A surface made of loops poses an awkward chemical problem: a binder must cover its exposed hydrophobic side chains while satisfying the charges and backbone groups scattered among them. Here that surface belonged to a DNA/RNA non-specific endonuclease from Microbacteriaceae, and the binder was a nanobody, numbered sequentially along its chain. All structures were models, so every effect on binding was a prediction, not a measurement.

Target sequence: MPREQLDQLPIVRDGSHFDANGDLTPNTWYQTGEHEYIYHTDANGHIDRFIADDVQLKTHDGRLPHDGNTPGKLPGDHAGHLIADGLGGSPFRDNLVSMLSTHNLSSFRKLEIAWERALLSDPPGRVSVEARIINDPTGRPQRFEIRSVINGRRVDLDLNQ

Starting nanobody: QVQLQESGGGLVQAGGSLRLSCAAAGRTDDIDEYGWFRQAPGKEREFVGTMLWSSGSTYYADSVKGRFIISRDNAKNTVYLQMNSLKPEDTAVYYCAASGPDQVAGRKYDYWGQGTQVTVSS

Computed backbone of the complex, before any changes:
Amino acid sequence: MPREQLDQLPIVRDGSHFDANGDLTPNTWYQTGEHEYIYHTDANGHIDRFIADDVQLKTHDGRLPHDGNTPGKLPGDHAGHLIADGLGGSPFRDNLVSMLSTHNLSSFRKLEIAWERALLSDPPGRVSVEARIINDPTGRPQRFEIRSVINGRRVDLDLNQ
Amino acid sequence: QVQLQESGGGLVQAGGSLRLSCAAAGRTDDIDEYGWFRQAPGKEREFVGTMLWSSGSTYYADSVKGRFIISRDNAKNTVYLQMNSLKPEDTAVYYCAASGPDQVAGRKYDYWGQGTQVTVSS
């Protein structure tokens, strides 16, 4: 999404993306995490997009433990970060989805490593990411469509689960 | 089953402080996260802040960030909300909520307290 369109989005930044019951507000653009990456929820309040226009390394020491409970979680799933802890992603449910452990530990992780390598270069590289997530009725992702640009080069990943 | 009981509410002048407590009883070993919510008269309940039990990591609504602090006492199974620099706009019934591993129908918080009244006079 072009930067001009991002600037026009009605983005919730004040924590009200958590509703009266602590669930994610439906049909809502919001920001969360150390670098205020952008997310969107579908009509059922499940994350269906995230946008990191300028991916950055975390500023906190160590790894933050995260919420283990995500919508539609099945045996063999992890509560997987959409944006990794090492990139400043929130440890709360506003950045977590139910993800097959094999995706979380392999395909998605390999892409994250490529982003991290670029950011750790001298001089540091530039990474941008946009993703679409298609959820089932329980809120478990059925498909991830991840589109990244690493130093001007596209690196894409599509996952089904 | 988990039971939550809030306490520490009351009347305080603007600029003052209060500390709310949320005592958890029952099957508390599996609680992953505690949340604080509030409801002013005639308004919808709103999110105040949350804390992951294992790490103590917190997140706050902007309206309270820098003024409210969530903390815990692991031995007492108690979560606190320290409310500083209170404003009349903070007047509300404050609720504690908890999330366990057996989430119902994808709901984040399964257990809720009865609430404690905080009134901030100008």

In the starting model, the nanobody's CDR2 loop lay against target Phe92 and its neighbors, its framework covered target Phe18 and Ala20 through Gly22, and CDR3 reached target Asp23, Asp67, Asn69 and Arg93. Each design was made from, and compared with, the best so far, called the template. Mutated positions always belong to the nanobody.

The first design combined Ser57Asp and Tyr59Ser in CDR2 with Gly100Met in CDR3, and predicted binding was much weaker. In the template, Ser57 had grazed target Leu64 and Phe92, Tyr59 had covered target Gly15, His17, Phe18 and Phe92, and the Gly100 backbone had hydrogen-bonded to target Asn69. The mutant could not be placed reliably. Losing a ring and adding a charge beside hydrophobic residues were both plausible causes.

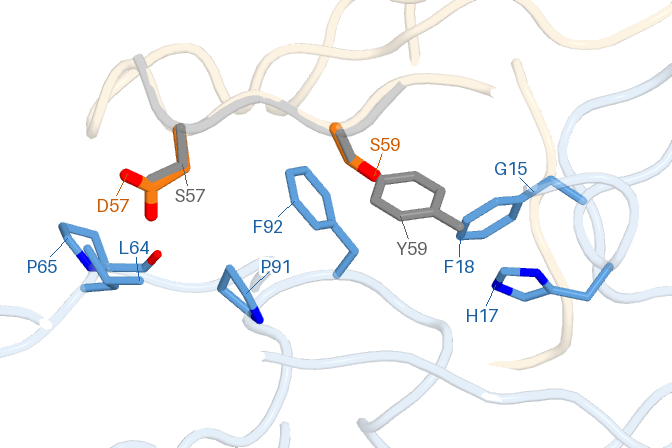
Tyr59Ser and Ser57Asp are laid onto the template's pose near target Phe18, Leu64 and Phe92, with old side chains gray, new ones orange and target residues blue. Each close-up shows one of several predicted models, with close polar atoms joined by dashes; the text counts only contacts that most of the models share.

With Asp29Ser and Asp30Ser in CDR1 and Ser57Tyr in CDR2, predicted binding was greatly improved. Where serine had hardly reached, Tyr57 rested against target Leu64, Pro91 and Phe92, probably burying more hydrophobic surface. Positions 29 and 30 made no lasting contact before or after, although removing their charges might also have helped. Despite losing the salt bridge from nanobody Arg107 to target Asp23, this design became the template.

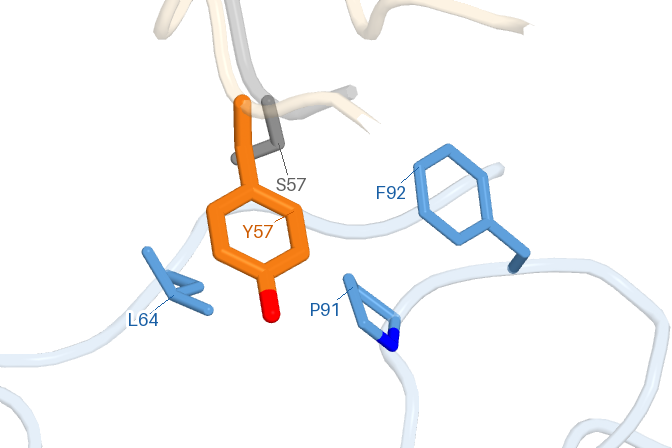
Ser57Tyr is shown with target Leu64, Pro91 and Phe92.

Tyr57Arg, Tyr59Met and Gly106Arg together sharply reduced predicted binding. Both tyrosines had lain against target Phe92, and the backbone of Gly106, in CDR3, had hydrogen-bonded to target Arg93. No dependable pose emerged. Flexible chains may have replaced the flat rings poorly, and Arg106 may have been repelled by Arg93.

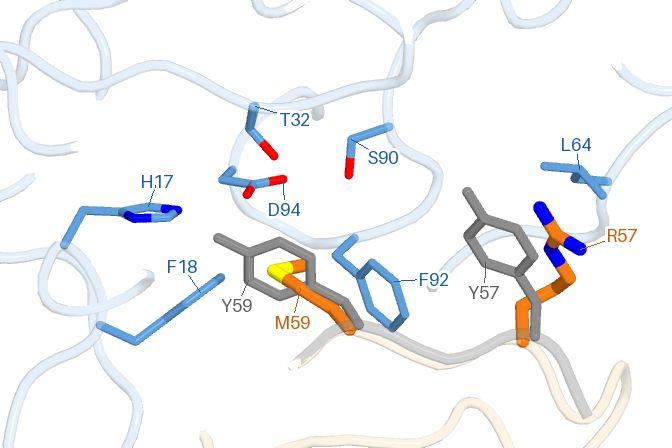
Tyr59Met and Tyr57Arg appear with target His17, Phe18, Leu64 and Phe92.

The CDR2 mutations Thr50Gly, Leu52Val and Tyr59Phe also made predicted binding far weaker. All three original residues had touched target Phe92, with Leu52 reaching target Pro91 too. The new arrangement was uncertain, but each mutation removed atoms, which could have loosened the enclosure around Phe92.

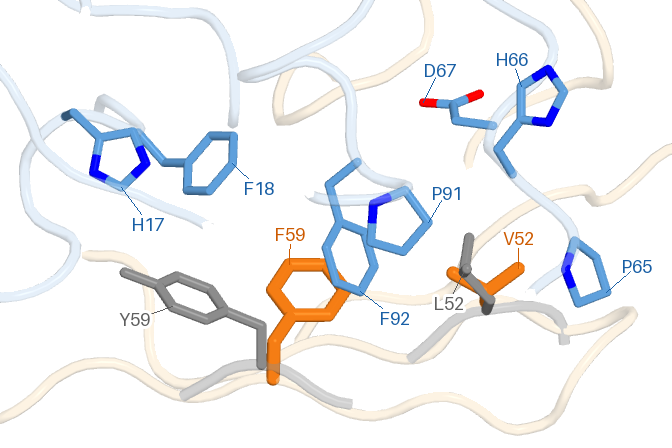
Tyr59Phe and Leu52Val are overlaid on the template's pose near target Phe18, Pro91 and Phe92.

Another CDR2 design carried Leu52Phe, Ser54Lys and Ser55Leu, and predicted binding fell steeply. Leu52 had fitted against target Pro91 and Phe92, while Ser55 had met target Pro65 and Ser54 had skimmed it. Without a trustworthy pose, crowding by the larger side chains was only a possible explanation.

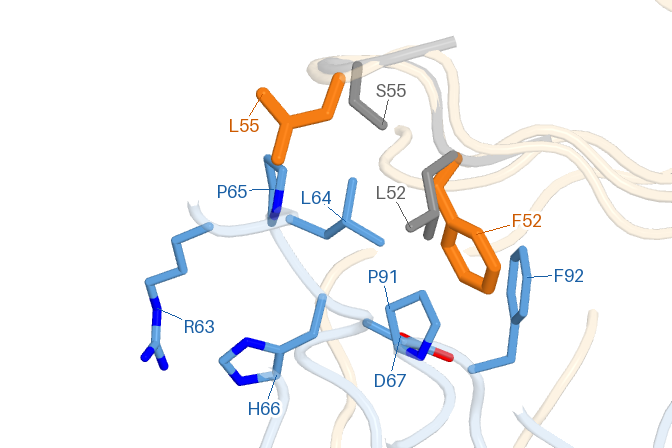
Leu52Phe and Ser55Leu are superimposed on the template's pose beside target Pro65, Pro91 and Phe92.

Arg107Leu, alone in CDR3, left predicted binding much weaker and the nanobody's position unresolved. Arg107 had only brushed target Asp23 and Arg93, so its contacts hardly explained the loss. Arginine may have suited these polar surroundings or supported the loop's shape.

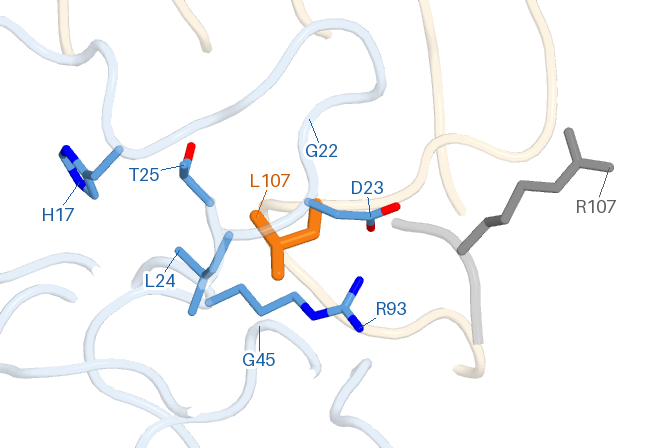
Arg107Leu is laid onto the template's pose near target Gly22, Asp23 and Arg93.

Predicted binding was also greatly reduced by Ala105Gly in CDR3. Neither residue touched the target consistently, so contacts offered no explanation. Glycine permits more backbone conformations and may have made the loop harder to hold in place.

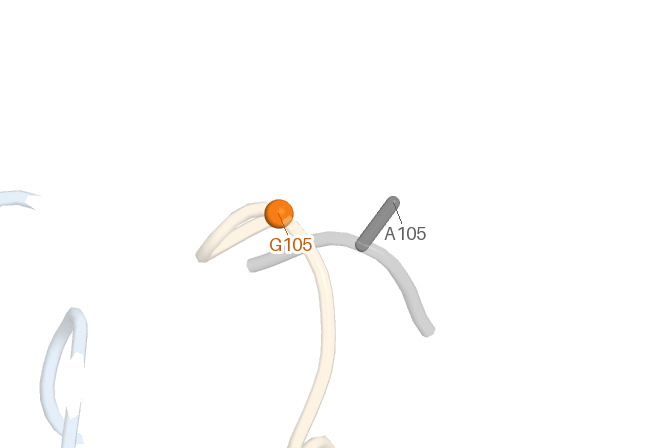
Ala105Gly is shown with no target residue close enough to draw.

Pairing Tyr57Trp with Tyr59Asp gave far weaker predicted binding. The nanobody shifted to a different pose, giving up the tyrosines' contacts around target Phe92. Trp57 instead met target Lys110 and Ile113, and Asp59 formed a salt bridge with target Arg117. Attractive as these contacts looked, they apparently could not replace the original fit.

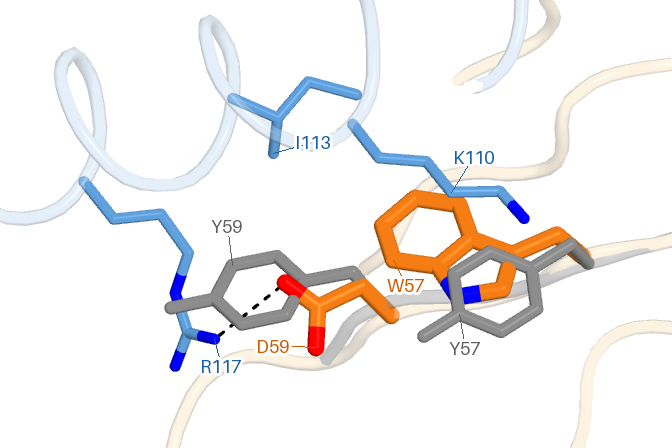
Tyr59Asp and Tyr57Trp are shown with target Lys110, Ile113 and Arg117, with the template laid onto the new pose.

The CDR3 pair Arg107Lys and Tyr109Phe reduced predicted binding markedly. Arg107 had sat at the fringe of target Asp23 and Arg93, and Tyr109 against target Gly22. The mutant had no reliable placement even though charge and ring were preserved, suggesting that the guanidinium group, the hydroxyl or both mattered.

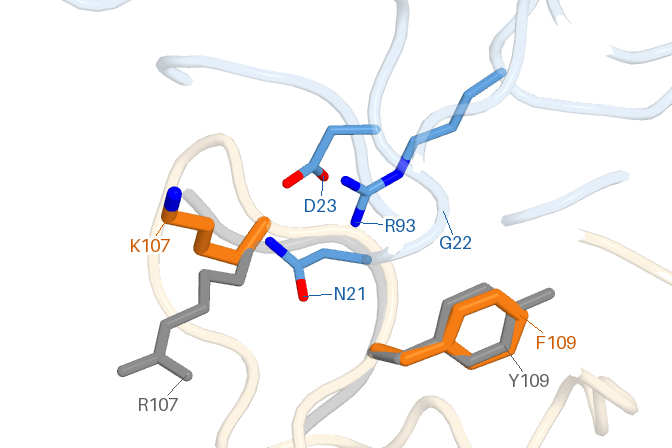
Tyr109Phe and Arg107Lys appear beside target Asn21, Gly22, Asp23 and Arg93.

For Glu33Arg in CDR1 with Gly100Ser in CDR3, predicted binding was far weaker. Glu33 had touched target Phe92 while lying near the like charge of target Asp67, and Gly100 had grazed target Asn69. Reversing the charge looked sensible on paper, yet no convincing pose resulted. Arginine may have fitted poorly, or position 100 may have needed glycine's freedom.

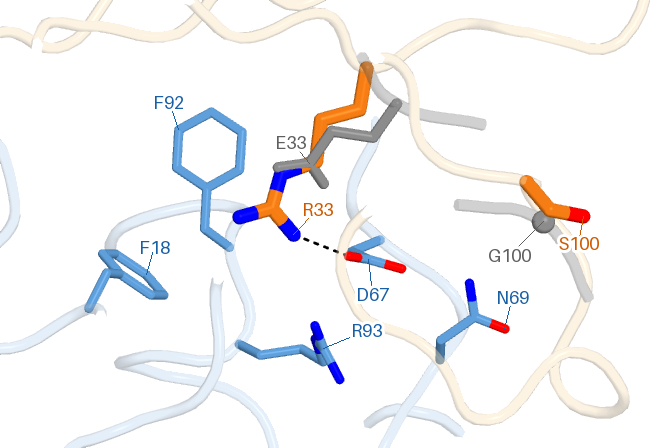
Glu33Arg and Gly100Ser are shown with target Asp67, Asn69 and Phe92.

Tyr59Phe with Pro101Ala in CDR3 brought a large drop in predicted binding and left the pose in doubt. Tyr59 had covered target Gly15, His17, Phe18 and Phe92, whereas Pro101 had made no persistent contact. That cast suspicion on the missing hydroxyl, though a change in the loop could not be excluded.

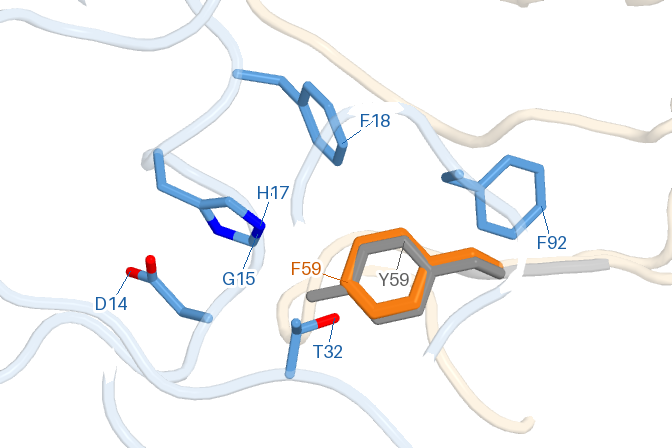
Tyr59Phe is shown among target Gly15, His17, Phe18 and Phe92.

Pro101Arg and Val104Tyr, both in CDR3, made predicted binding stronger. Neither original residue had engaged the target steadily. Now Arg101 lightly touched target Asn69 and Tyr104 leaned on target Pro71, while the hydrogen bond from nanobody Gly106 to target Arg93 disappeared. Aromatic rings pair well with proline, making Tyr104 a plausible but unproven source of the gain. Both mutations entered the template.

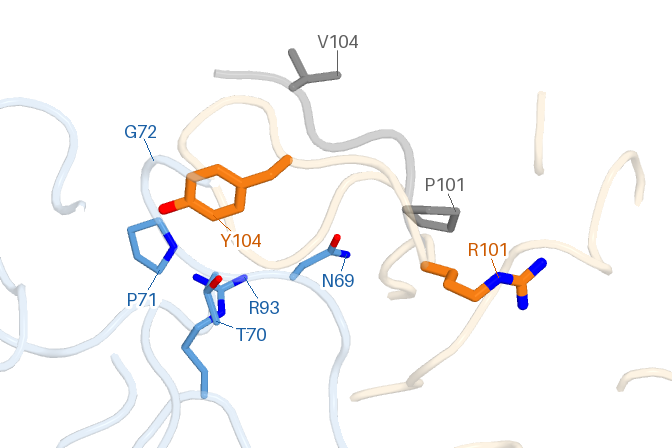
Val104Tyr and Pro101Arg are shown near target Asn69 and Pro71, with the previous template laid onto the new pose.

When Ser55Asp was combined with Tyr109Phe, predicted binding was much reduced. Ser55 had rested on target Pro65 and Tyr109 on target Gly22, and the mutant could not be positioned with certainty. A carboxylate against proline might have been costly, as might the loss of tyrosine's hydroxyl.

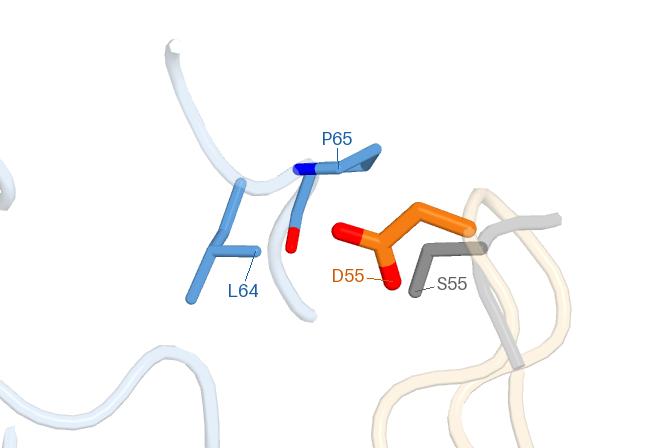
Ser55Asp is overlaid on the template's pose beside target Leu64 and Pro65.

Tyr109Ile by itself made predicted binding far weaker, with no well-defined pose. A flat ring can lie close to a glycine backbone, as Tyr109 had at target Gly22, and branched isoleucine probably could not. Together with the phenylalanine designs, this suggested a preference for tyrosine itself.

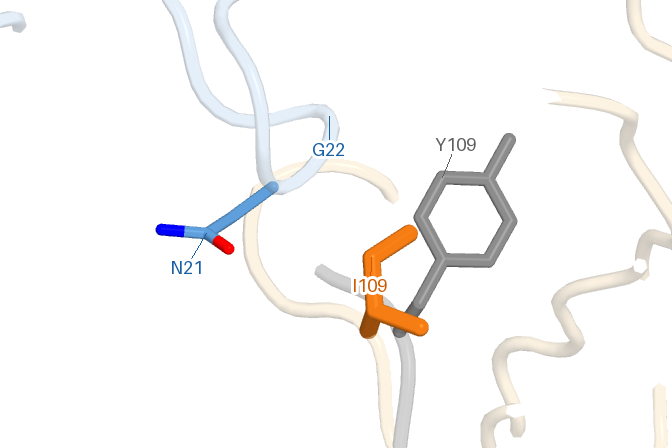
Tyr109Ile is laid onto the template's pose by target Asn21 and Gly22.

Ser99Pro in CDR3 improved predicted binding. Ser99 had skimmed target Asn69, and Pro99 only grazed target Asp67, but contacts changed elsewhere. Nanobody Gln103 gained a hydrogen bond to target Lys73, Tyr104 met that same lysine, and nanobody Asp32 no longer sat near the like-charged Asp67. Nanobody Leu52 replaced Ser55 against target Pro65, and the Gly100 backbone lost a hydrogen bond to Asn69. Proline's restricted backbone may have settled the loop into a better shape, and the mutation was kept.

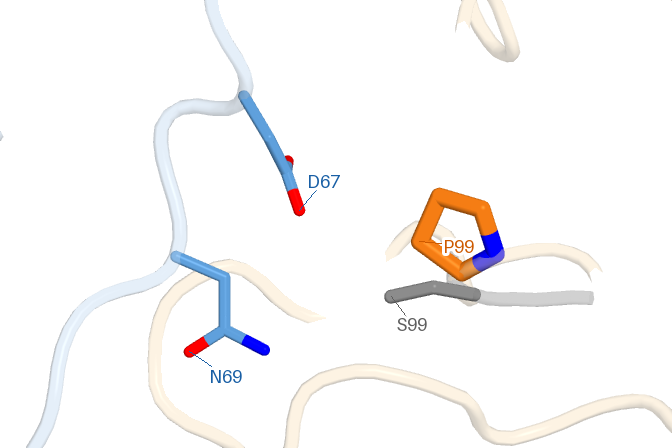
Ser99Pro is shown with target Asp67 and Asn69.

This design was the best overall, carrying Asp29Ser, Asp30Ser, Ser57Tyr, Ser99Pro, Pro101Arg and Val104Tyr. Its interface was modeled with confidence, and its predicted binding was far stronger than at the start.

Final nanobody: QVQLQESGGGLVQAGGSLRLSCAAAGRTSSIDEYGWFRQAPGKEREFVGTMLWSSGYTYYADSVKGRFIISRDNAKNTVYLQMNSLKPEDTAVYYCAAPGRDQYAGRKYDYWGQGTQVTVSS

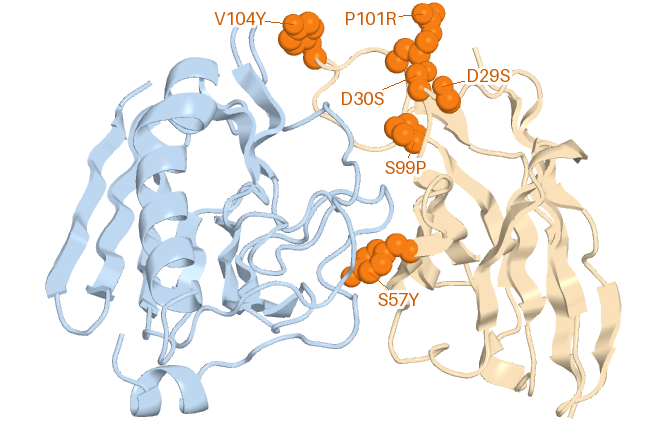
The whole final complex shows the target in pale blue, the nanobody in pale orange and side chains changed from the start as orange spheres.

Taken together, the predictions favored a close-fitting enclosure of target Phe92 and the nearby Leu64, Pro91 and Phe18. The nanobody supplied it with Glu33, Thr50, a medium-sized Leu52 and tyrosines at 57 and 59, the latter also hydrogen-bonding to the target Gly15 backbone in the final model. Its unmutated framework added hydrophobic contacts from Phe37, Phe47 and Trp112 along target Phe18 to Gly22, and hydrogen bonds from Arg45 and Asp62.

In CDR3, the predictions favored proline at 99, alanine over glycine at 105, arginine at 107 and tyrosine at 109. Nanobody Tyr104 lay along target Lys73 to Pro75, Gln103 bonded to Lys73, and Lys108 paired with target Asp67. The models argued against charges at 57 or 59, resizing Leu52, enlarging Ser55 or Gly100, and trading Tyr59 or Tyr109 for phenylalanine, although these warnings all came from combined mutations and could not be pinned on single positions.